# Fitting a Minibinder to a DksA/TraR Zinc Finger Protein

An aspartate sits on one of this target's helices among an alanine, a valine and a leucine, a negative charge in greasy company. The target is a zinc finger DksA/TraR C4-type domain-containing protein from Burkholderiales, and the binder is an 84-residue design with two helices.

Target sequence: MEPTLTTAQLNELRELLLARRAELMAQMQQNRENLAPPSEDEGAVLQRNVAREVDQTLSDIDAADLVRIDHALARMDEGGYGECGECGCAIPFERLRIEPQTQHCVDCKSRWESRQAAR

Starting binder: DELIENIIARLIRKLVIAVERLILLMVFYHEFIRQHHHHHHHHHYHRHFFLREIKRDLADIIVLLILLIIIIRLYRRAERRRRQ

Modelled complex:
Amino acid sequence: MEPTLTTAQLNELRELLLARRAELMAQMQQNRENLAPPSEDEGAVLQRNVAREVDQTLSDIDAADLVRIDHALARMDEGGYGECGECGCAIPFERLRIEPQTQHCVDCKSRWESRQAAR
Amino acid sequence: DELIENIIARLIRKLVIAVERLILLMVFYHEFIRQHHHHHHHHHYHRHFFLREIKRDLADIIVLLILLIIIIRLYRRAERRRRQ
Repeated sequence: MEPTLTTAQLNELRELLLARRAELMAQMQQNRENLAPPSEDEGAVLQRNVAREVDQTLSDIDAADLVRIDHALARMDEGGYGECGECGCAIPFERLRIEPQTQHCVDCKSRWESRQAAR
Repeated sequence: DELIENIIARLIRKLVIAVERLILLMVFYHEFIRQHHHHHHHHHYHRHFFLREIKRDLADIIVLLILLIIIIRLYRRAERRRRQ
């Protein structure tokens, strides 16, 4: 029998998710303030194009992280947080501390990957 | 310049988070093995999971390092041009 999350544990995970959410939103706001004027130098134009590509990739990653954080917070509000989405078993607190947005317990993730590899 | 510096800061932060996650995963795996080495035949499932998660975290770190190297090289080229 795996223990369920205590109220104190749930509050700790909620604060962790909120802190990560706030940090991502602050980074996205600062990126808007960093718009630079155009440069006449052709080498500088090429460097800005590459930097824009990297910036877009990082912004896409941040947006995906934000979506996962919002889904986890919504599950906390609805009462389903901490349960594996596949088997319904409680996810251990120590795993949630590493990745609070996880939807799978260790066993379900391992079994899924083992079945895929056996084919 | 401000764009490049912002990208460097974001890459460094993501790298720090990935390294911290890897360390916590290794500590958790070590404690799990120490407590349960004789307990159940489910040991193979847990070992397989931890090894694959460690491999994924290492791949993420490598990708982030490559991006950081590329951006730092662009930053140093921009600095050399301005000093001319």

That aspartate is target D55. Each trial makes several substitutions in the working design, the best binder so far. All structures and binding effects here are computed rather than measured, so they may be mistaken.

## 1. L3Y and F28Y

Problem: Both positions lie in helix 1, with contacts unknown because the starting binder cannot be placed reliably. How do L3Y and F28Y affect recognition of the target?

Solution: Predicted recognition improves, and this becomes the working design. Y3 rests against target N34, A51 and D55, hydrogen bonding to D55, while Y28 meets target E94 and I98. Tyrosine offers a ring for packing and a hydroxyl for polar partners, and either substitution could be what settles the binder.

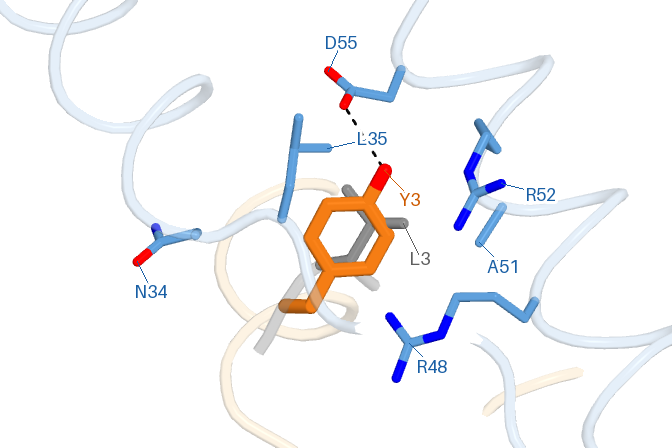
L3Y near target N34, A51 and D55, with the old side chain gray, the new one orange and target residues blue. Each close-up shows one of several predicted models, with close polar atoms joined by dashes; the text goes by what most predictions agree on, which may be fewer bonds.

## 2. Y3A and K14E

Problem: In helix 1, Y3 bonds to target D55, while K14 touches target L58 and forms a salt bridge with D62. True or false: Y3A with K14E would favor binding.

Solution: False; predicted binding falls sharply, and the binder has no dependable placement. Alanine loses the ring and hydroxyl, and glutamate probably repels target D62.

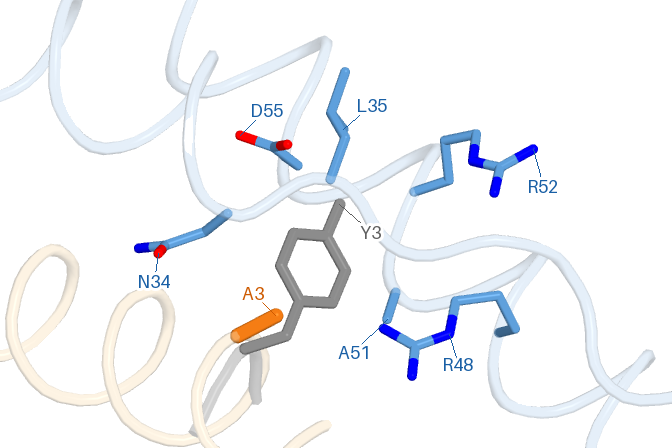
Y3A laid onto the earlier design's pose, near target N34, A51 and D55.

## 3. D1I, R21H, R56N and L67I

Problem: Binder D1, R21 and R56 form salt bridges with target R48, E99 and E113 respectively, though R56 also sits near positive K109. Binder L67 grazes target V54 and T57. True or false: with D1I, R21H, R56N and L67I, the binder no longer binds as well.

Solution: True, it is predicted to bind less well, and its position becomes uncertain. Removing charges spread along the interface is a plausible cause.

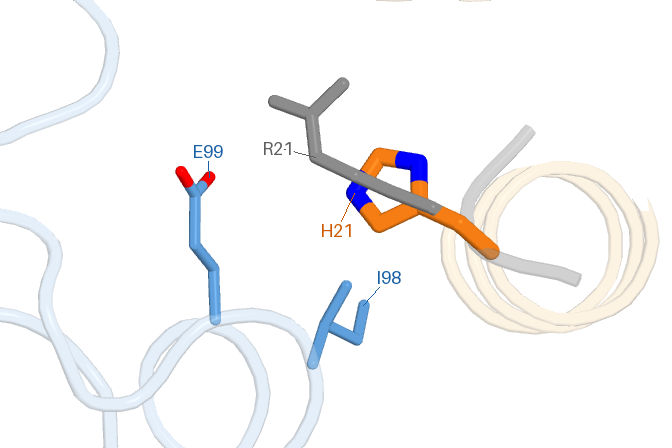
R21H beside target I98 and E99.

## 4. I7F, R13T, Y28K and A78N

Problem: Binder I7 lies against target A51 and D55, R13 pairs with target E23, Y28 covers target E94 and I98, and A78 brushes target Q47. Are I7F, R13T, Y28K and A78N expected to increase affinity?

Solution: No; a large decrease is expected, with no reliable docking. Phenylalanine may crowd position 7, while the substitutions at 13 and 28 surrender a charge and a ring.

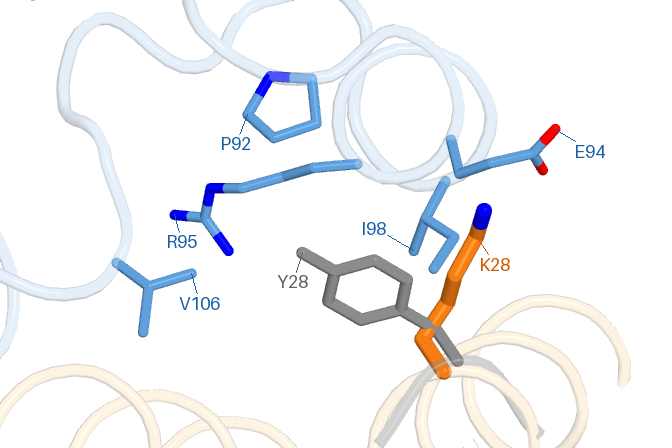
Y28K laid onto the earlier design's pose, near target E94 and I98.

## 5. I7Y, R10K, L25F and L74W

Problem: Binder R10 bridges target D55 and D62 and touches N31 and L58. Binder I7 meets target A51 and D55, L25 skims target I98, and L74 contacts target Q47 and V50. Where does the I7Y, R10K, L25F and L74W variant stand?

Solution: Far behind the working design in predicted binding, with its placement unresolved. The added rings may not fit, and lysine offers fewer hydrogen bonds than arginine.

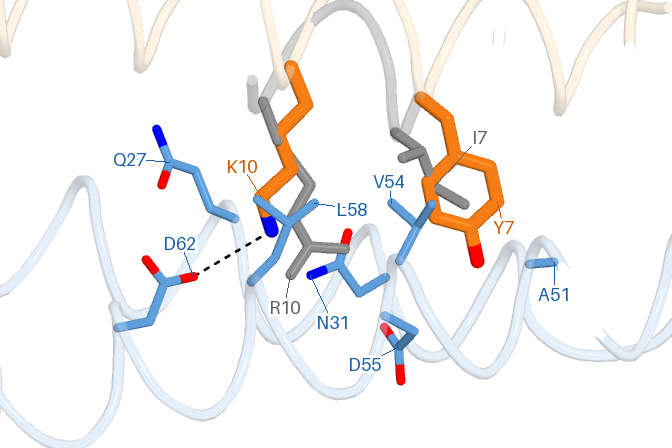
R10K and I7Y near target N31, A51, D55 and D62.

## 6. K14G, I17L, L24M and A78Q

Problem: Binder K14 holds target L58 and D62, I17 has no lasting contact, L24 touches target I98, and A78 brushes target Q47. What do K14G, I17L, L24M and A78Q do to recognition?

Solution: Predicted recognition suffers badly, and no trustworthy complex emerges. K14G is a natural suspect, since glycine removes the salt bridge and tends to loosen helices.

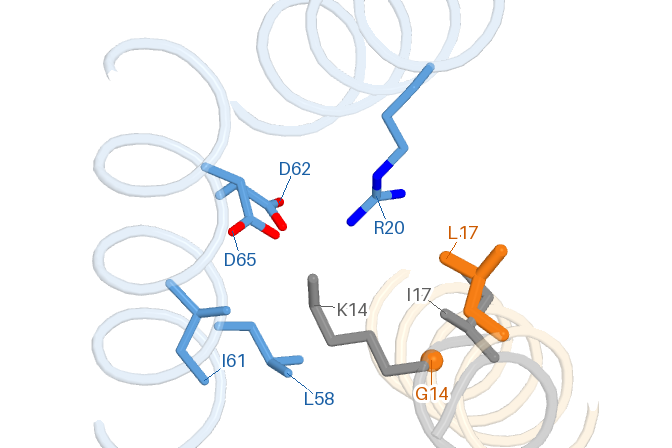
K14G and I17L near target R20, L58 and D62.

## 7. N6H and F49Q

Problem: N6 in helix 1 grazes target Q30, N31 and N34, while F49 in helix 2 lies against target V106 and K109. True or false: N6H with F49Q would favor binding.

Solution: False; predicted binding is about unchanged, so neither is kept. H6 hydrogen bonds to target N31 and rests on Q30 and N34, while Q49 keeps only target V106. Binder E53 gains a salt bridge as D1 and R81 lose theirs, so gains and losses may cancel.

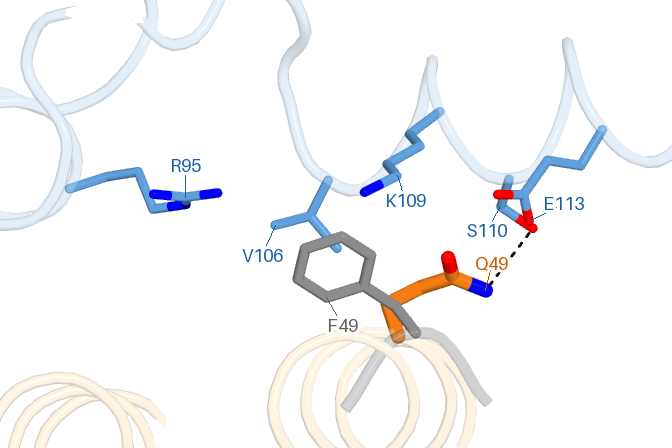
F49Q beside target V106 and K109.

## 8. Y45D and L67W

Problem: In helix 2, Y45 skims target S110 and R111, and L67 skims target V54 and T57. True or false: with Y45D and L67W, the binder no longer binds as well.

Solution: False; it is predicted to bind about as well, and the working design stands. W67 makes fuller contact with the same target residues, but D45 approaches the like charge of target D107, perhaps offsetting that.

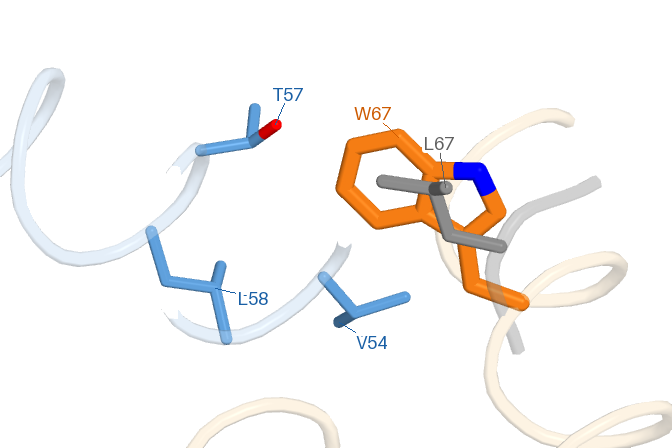
L67W beside target V54, T57 and L58.

## 9. I17R and I71M

Problem: I17 in helix 1 has no regular partner, and I71 in helix 2 touches target A51. Are I17R and I71M expected to increase affinity?

Solution: Yes, an increase is expected, and both are carried forward. R17 forms a salt bridge with target E23, and the longer, flexible M71 spans target A51 and V54. Both probably benefit from extra reach. Nearby, binder R10 trades its bridge to target D62 for contacts with Q27 and S59.

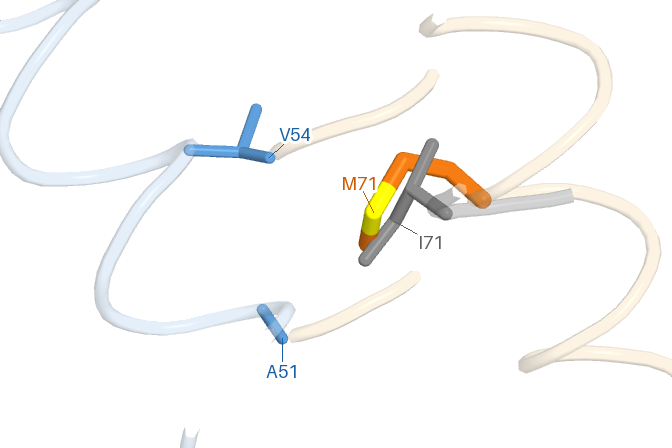
I71M beside target A51 and V54.

## 10. R13K and F49W

Problem: Binder R13 now hydrogen bonds to target Q27, and F49 rests on target R95 and V106. Where does the R13K and F49W variant stand?

Solution: Roughly level with the working design in predicted binding, so it is set aside. K13 only brushes target Q27, and W49 keeps phenylalanine's partners. These conservative swaps seem to alter little.

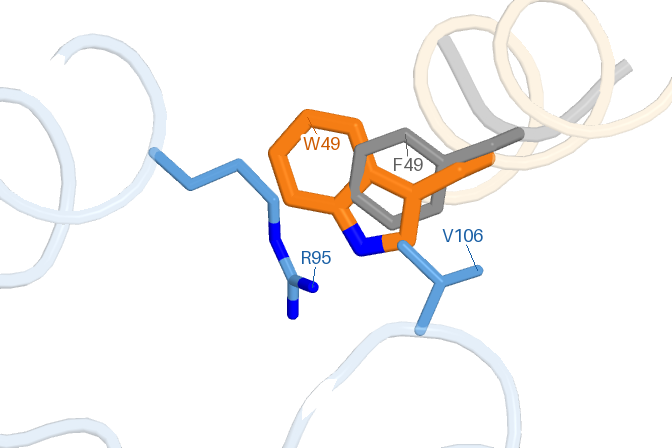
F49W beside target R95 and V106.

## 11. E31K, Y45N, F49W and L74I

Problem: E31 in helix 1 makes no lasting contact. In helix 2, Y45 touches target V106 and bonds to D107, F49 meets target R95 and V106, and L74 meets target Q47 and V50. How do E31K, Y45N, F49W and L74I affect recognition?

Solution: Predicted recognition improves, and all four are kept. K31 pairs with target E94, N45 retains the bond to target D107, and W49 and I74 keep their predecessors' partners. Binder R52 also gains a bridge to target E113. The new charge pairs may explain the gain, though no substitution is isolated.

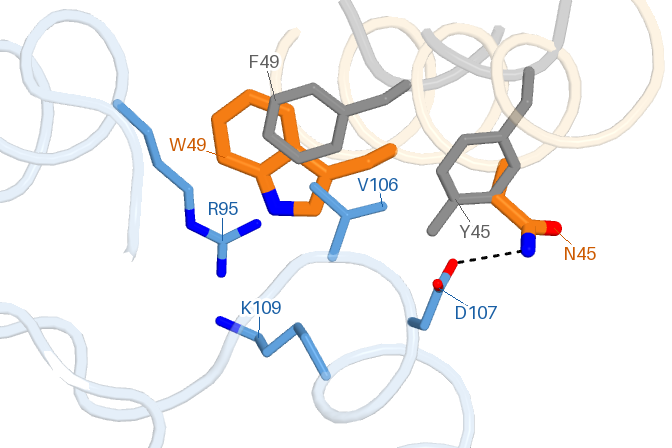
F49W and Y45N near target R95, V106 and D107.

## 12. E2K, Q35R, H38G and H46E

Problem: Binder E2 and Q35 in helix 1 and H38 in the loop have no settled contacts, while H46 in helix 2 touches target V106. True or false: E2K, Q35R, H38G and H46E would favor binding.

Solution: True in the prediction, and this becomes the working design. K2 grazes target N34, E46 grazes target P92 and V106, and R35 and G38 remain unengaged, which explains little. The effect may be indirect, since binder N6, Y28 and W49 gain contact with target N34, R97 and I98 respectively.

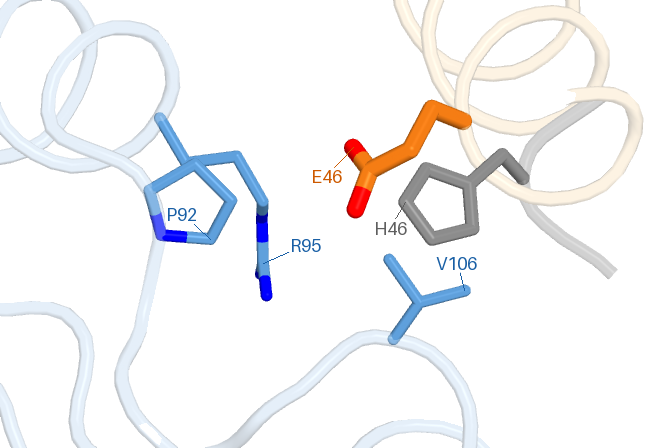
H46E near target P92, R95 and V106.

## 13. R10I, R21L, E46G and F50I

Problem: Binder R10 bonds to target D55 and S59 and touches Q27, N31 and L58. Binder R21 holds target I98 and E99, while E46 skims target P92 and V106, and F50 skims target E94 and I98. True or false: with R10I, R21L, E46G and F50I, the binder no longer binds as well.

Solution: True, it is predicted to bind far less well. I10 and L21 make only glancing contacts, G46 and I50 make no steady ones, and binder N6 loses its hydrogen bonds. The likely problem is that hydrocarbon side chains cannot replace the arginines' salt bridges.

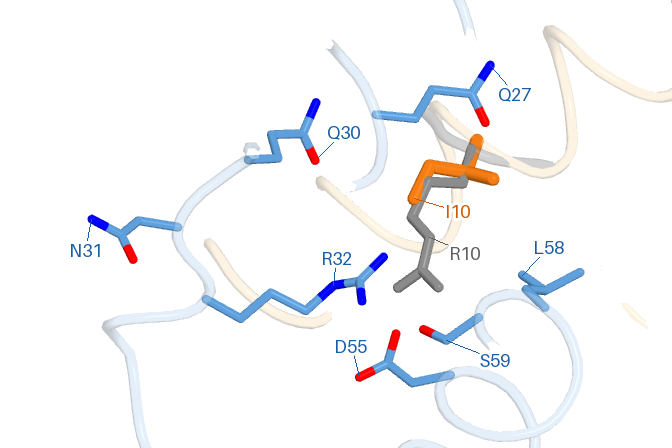
R10I among target Q27, N31, D55, L58 and S59.

## 14. R13K and L24M

Problem: In helix 1, R13 bonds to target Q27, and L24 brushes target R97 and I98. Are R13K and L24M expected to increase affinity?

Solution: No; little change is expected, and neither is kept. K13 preserves the hydrogen bond, again suggesting that lysine can serve here. M24 settles against target I98, but binder W49 loses that contact and Y28 loses target R97.

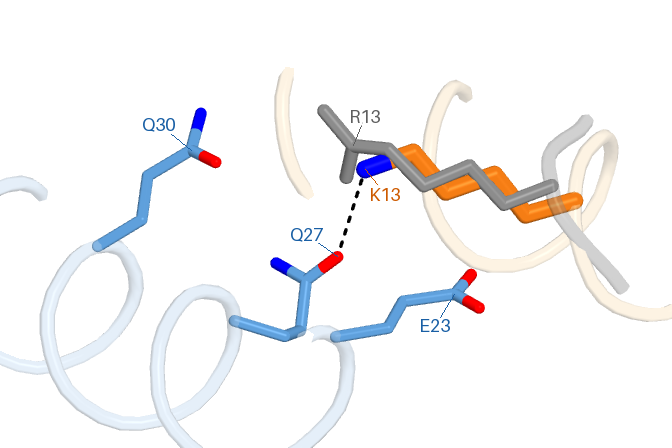
R13K near target E23, Q27 and Q30.

## 15. K2F, R10A, L11Y and E53R

Problem: Binder R10 holds its network around target D55, and L11 rests on target L58. Binder K2 and E53 lightly touch target N34 and K109 respectively. Where does the K2F, R10A, L11Y and E53R variant stand?

Solution: Far behind the working design in predicted binding, with no credible placement. Alanine cannot supply arginine's side-chain bonds, though crowding by Y11 could also contribute.

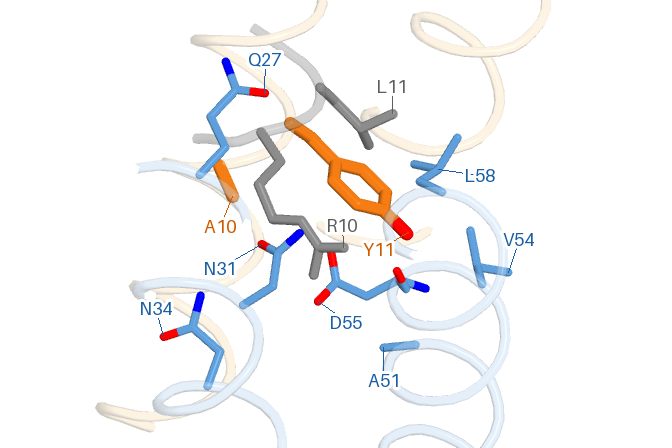
R10A and L11Y near target N31, V54, D55 and L58.

## 16. N6H, R10D, R13L and R52I

Problem: Binder N6 bonds to target Q27 and N31, R10 to target D55 and S59, and R13 to target Q27, while R52 grazes target V106. What do N6H, R10D, R13L and R52I do to recognition?

Solution: Predicted recognition suffers. D10 still touches target L58 but loses the bridge to D55 and sits near negative D62. H6 keeps the bond to target N31, L13 leans on target E23 and Q27, and I52 disengages. Since N6H was tolerated alongside F49Q, the charge reversal is a likelier cause.

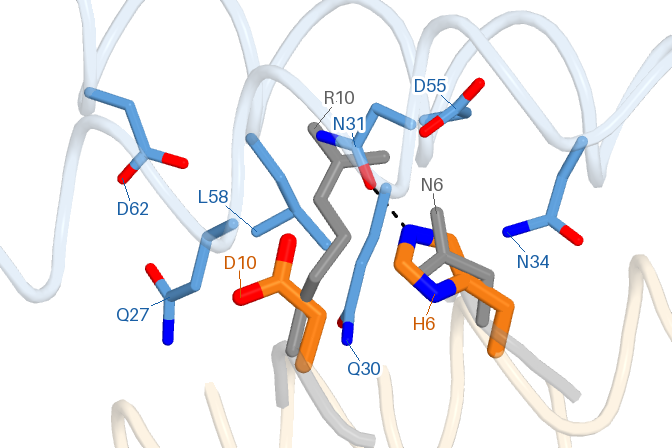
R10D and N6H near target N31, D55, L58 and D62.

## 17. R10K, L25I and R56N

Problem: Binder R10 links target Q27, N31, D55, L58 and S59. Binder L25 touches target I98, and R56 sits near the like charge of target K109. True or false: R10K, L25I and R56N would favor binding.

Solution: False; they are predicted to disfavor it. I25 keeps target I98, and N56 disengages. K10 bonds to target N31 and D55 but misses Q27, S59 and the D55 backbone, and binder N6 loses its hydrogen bonds. Charge alone seems insufficient at position 10, where arginine's broad tip can serve several partners.

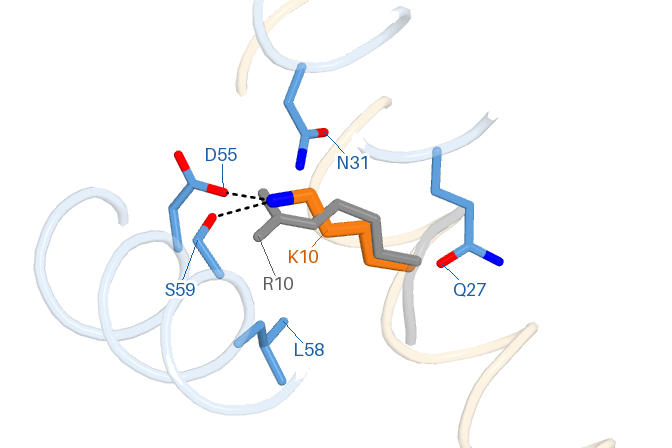
R10K among target Q27, N31, D55, L58 and S59.

## 18. L58K, I69K and R77E

Problem: In helix 2, L58 and I69 make no sustained contact, while R77 lies against target Q47. True or false: with L58K, I69K and R77E, the binder no longer binds as well.

Solution: False; it is predicted to bind better, and all three are kept. The lysines remain off the interface, E77 still touches target Q47, and binder W49 adds contact with target K109. These contacts hardly explain the gain, though charged residues may suit the binder's surface better than greasy ones.

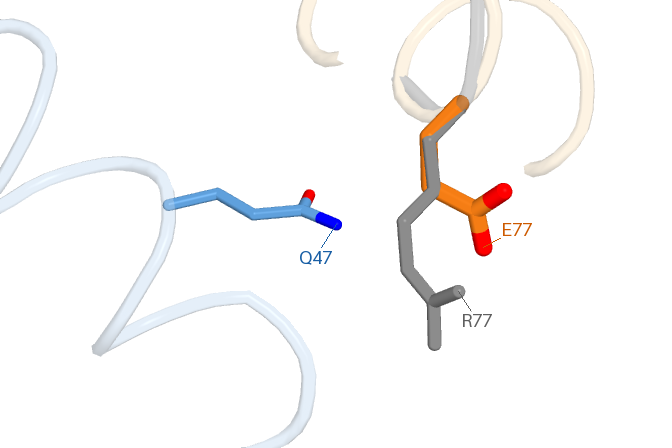
R77E beside target Q47.

## The resulting design

The overall best comes from trial 18 and also carries the substitutions from trials 1, 9, 11 and 12. Its predicted binding is far better than that of the starting binder, and its interface is modelled with confidence.

Final binder: DKYIENIIARLIRKLVRAVERLILLMVYYHKFIRRHHGHHHHHHNERHWFLREIKRDKADIIVLLILLKIMIRIYREAERRRRQ

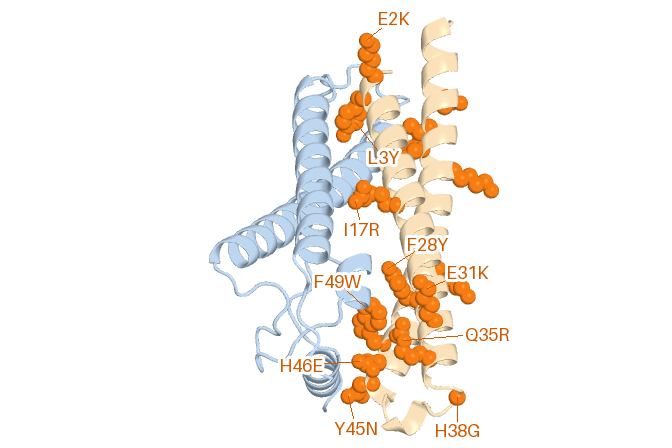
The final complex, with the target pale blue, the binder pale orange and side chains that differ from the start as orange spheres.

## What this target wants

The predictions favor a first helix that surrounds target D55 with a tyrosine at binder position 3, a compact hydrophobic side chain at 7 and an arginine at 10. Beside them, binder N6 and R13 supply hydrogen bonds to target Q27, and lysine also appears acceptable at 13. Positive side chains at 14, 17 and 21 match target D62, E23 and E99.

Hydrophobic contacts fill out the modelled interface. Binder L11, M71 and I74 cover the target's stretch from V50 to L58. Binder L25, Y28 and an aromatic residue at 49 gather around target I98 and V106, with polar support from binder N45 and R52 toward target D107 and E113.

The predictions argue against replacing binder R10, even with lysine, against losing the positive charge at 14 or 21, and against removing the rings at 3 and 28 or adding one at 7. Because substitutions always came in groups, these preferences are inferences, best supported at position 10, where every variant lacking arginine fell behind.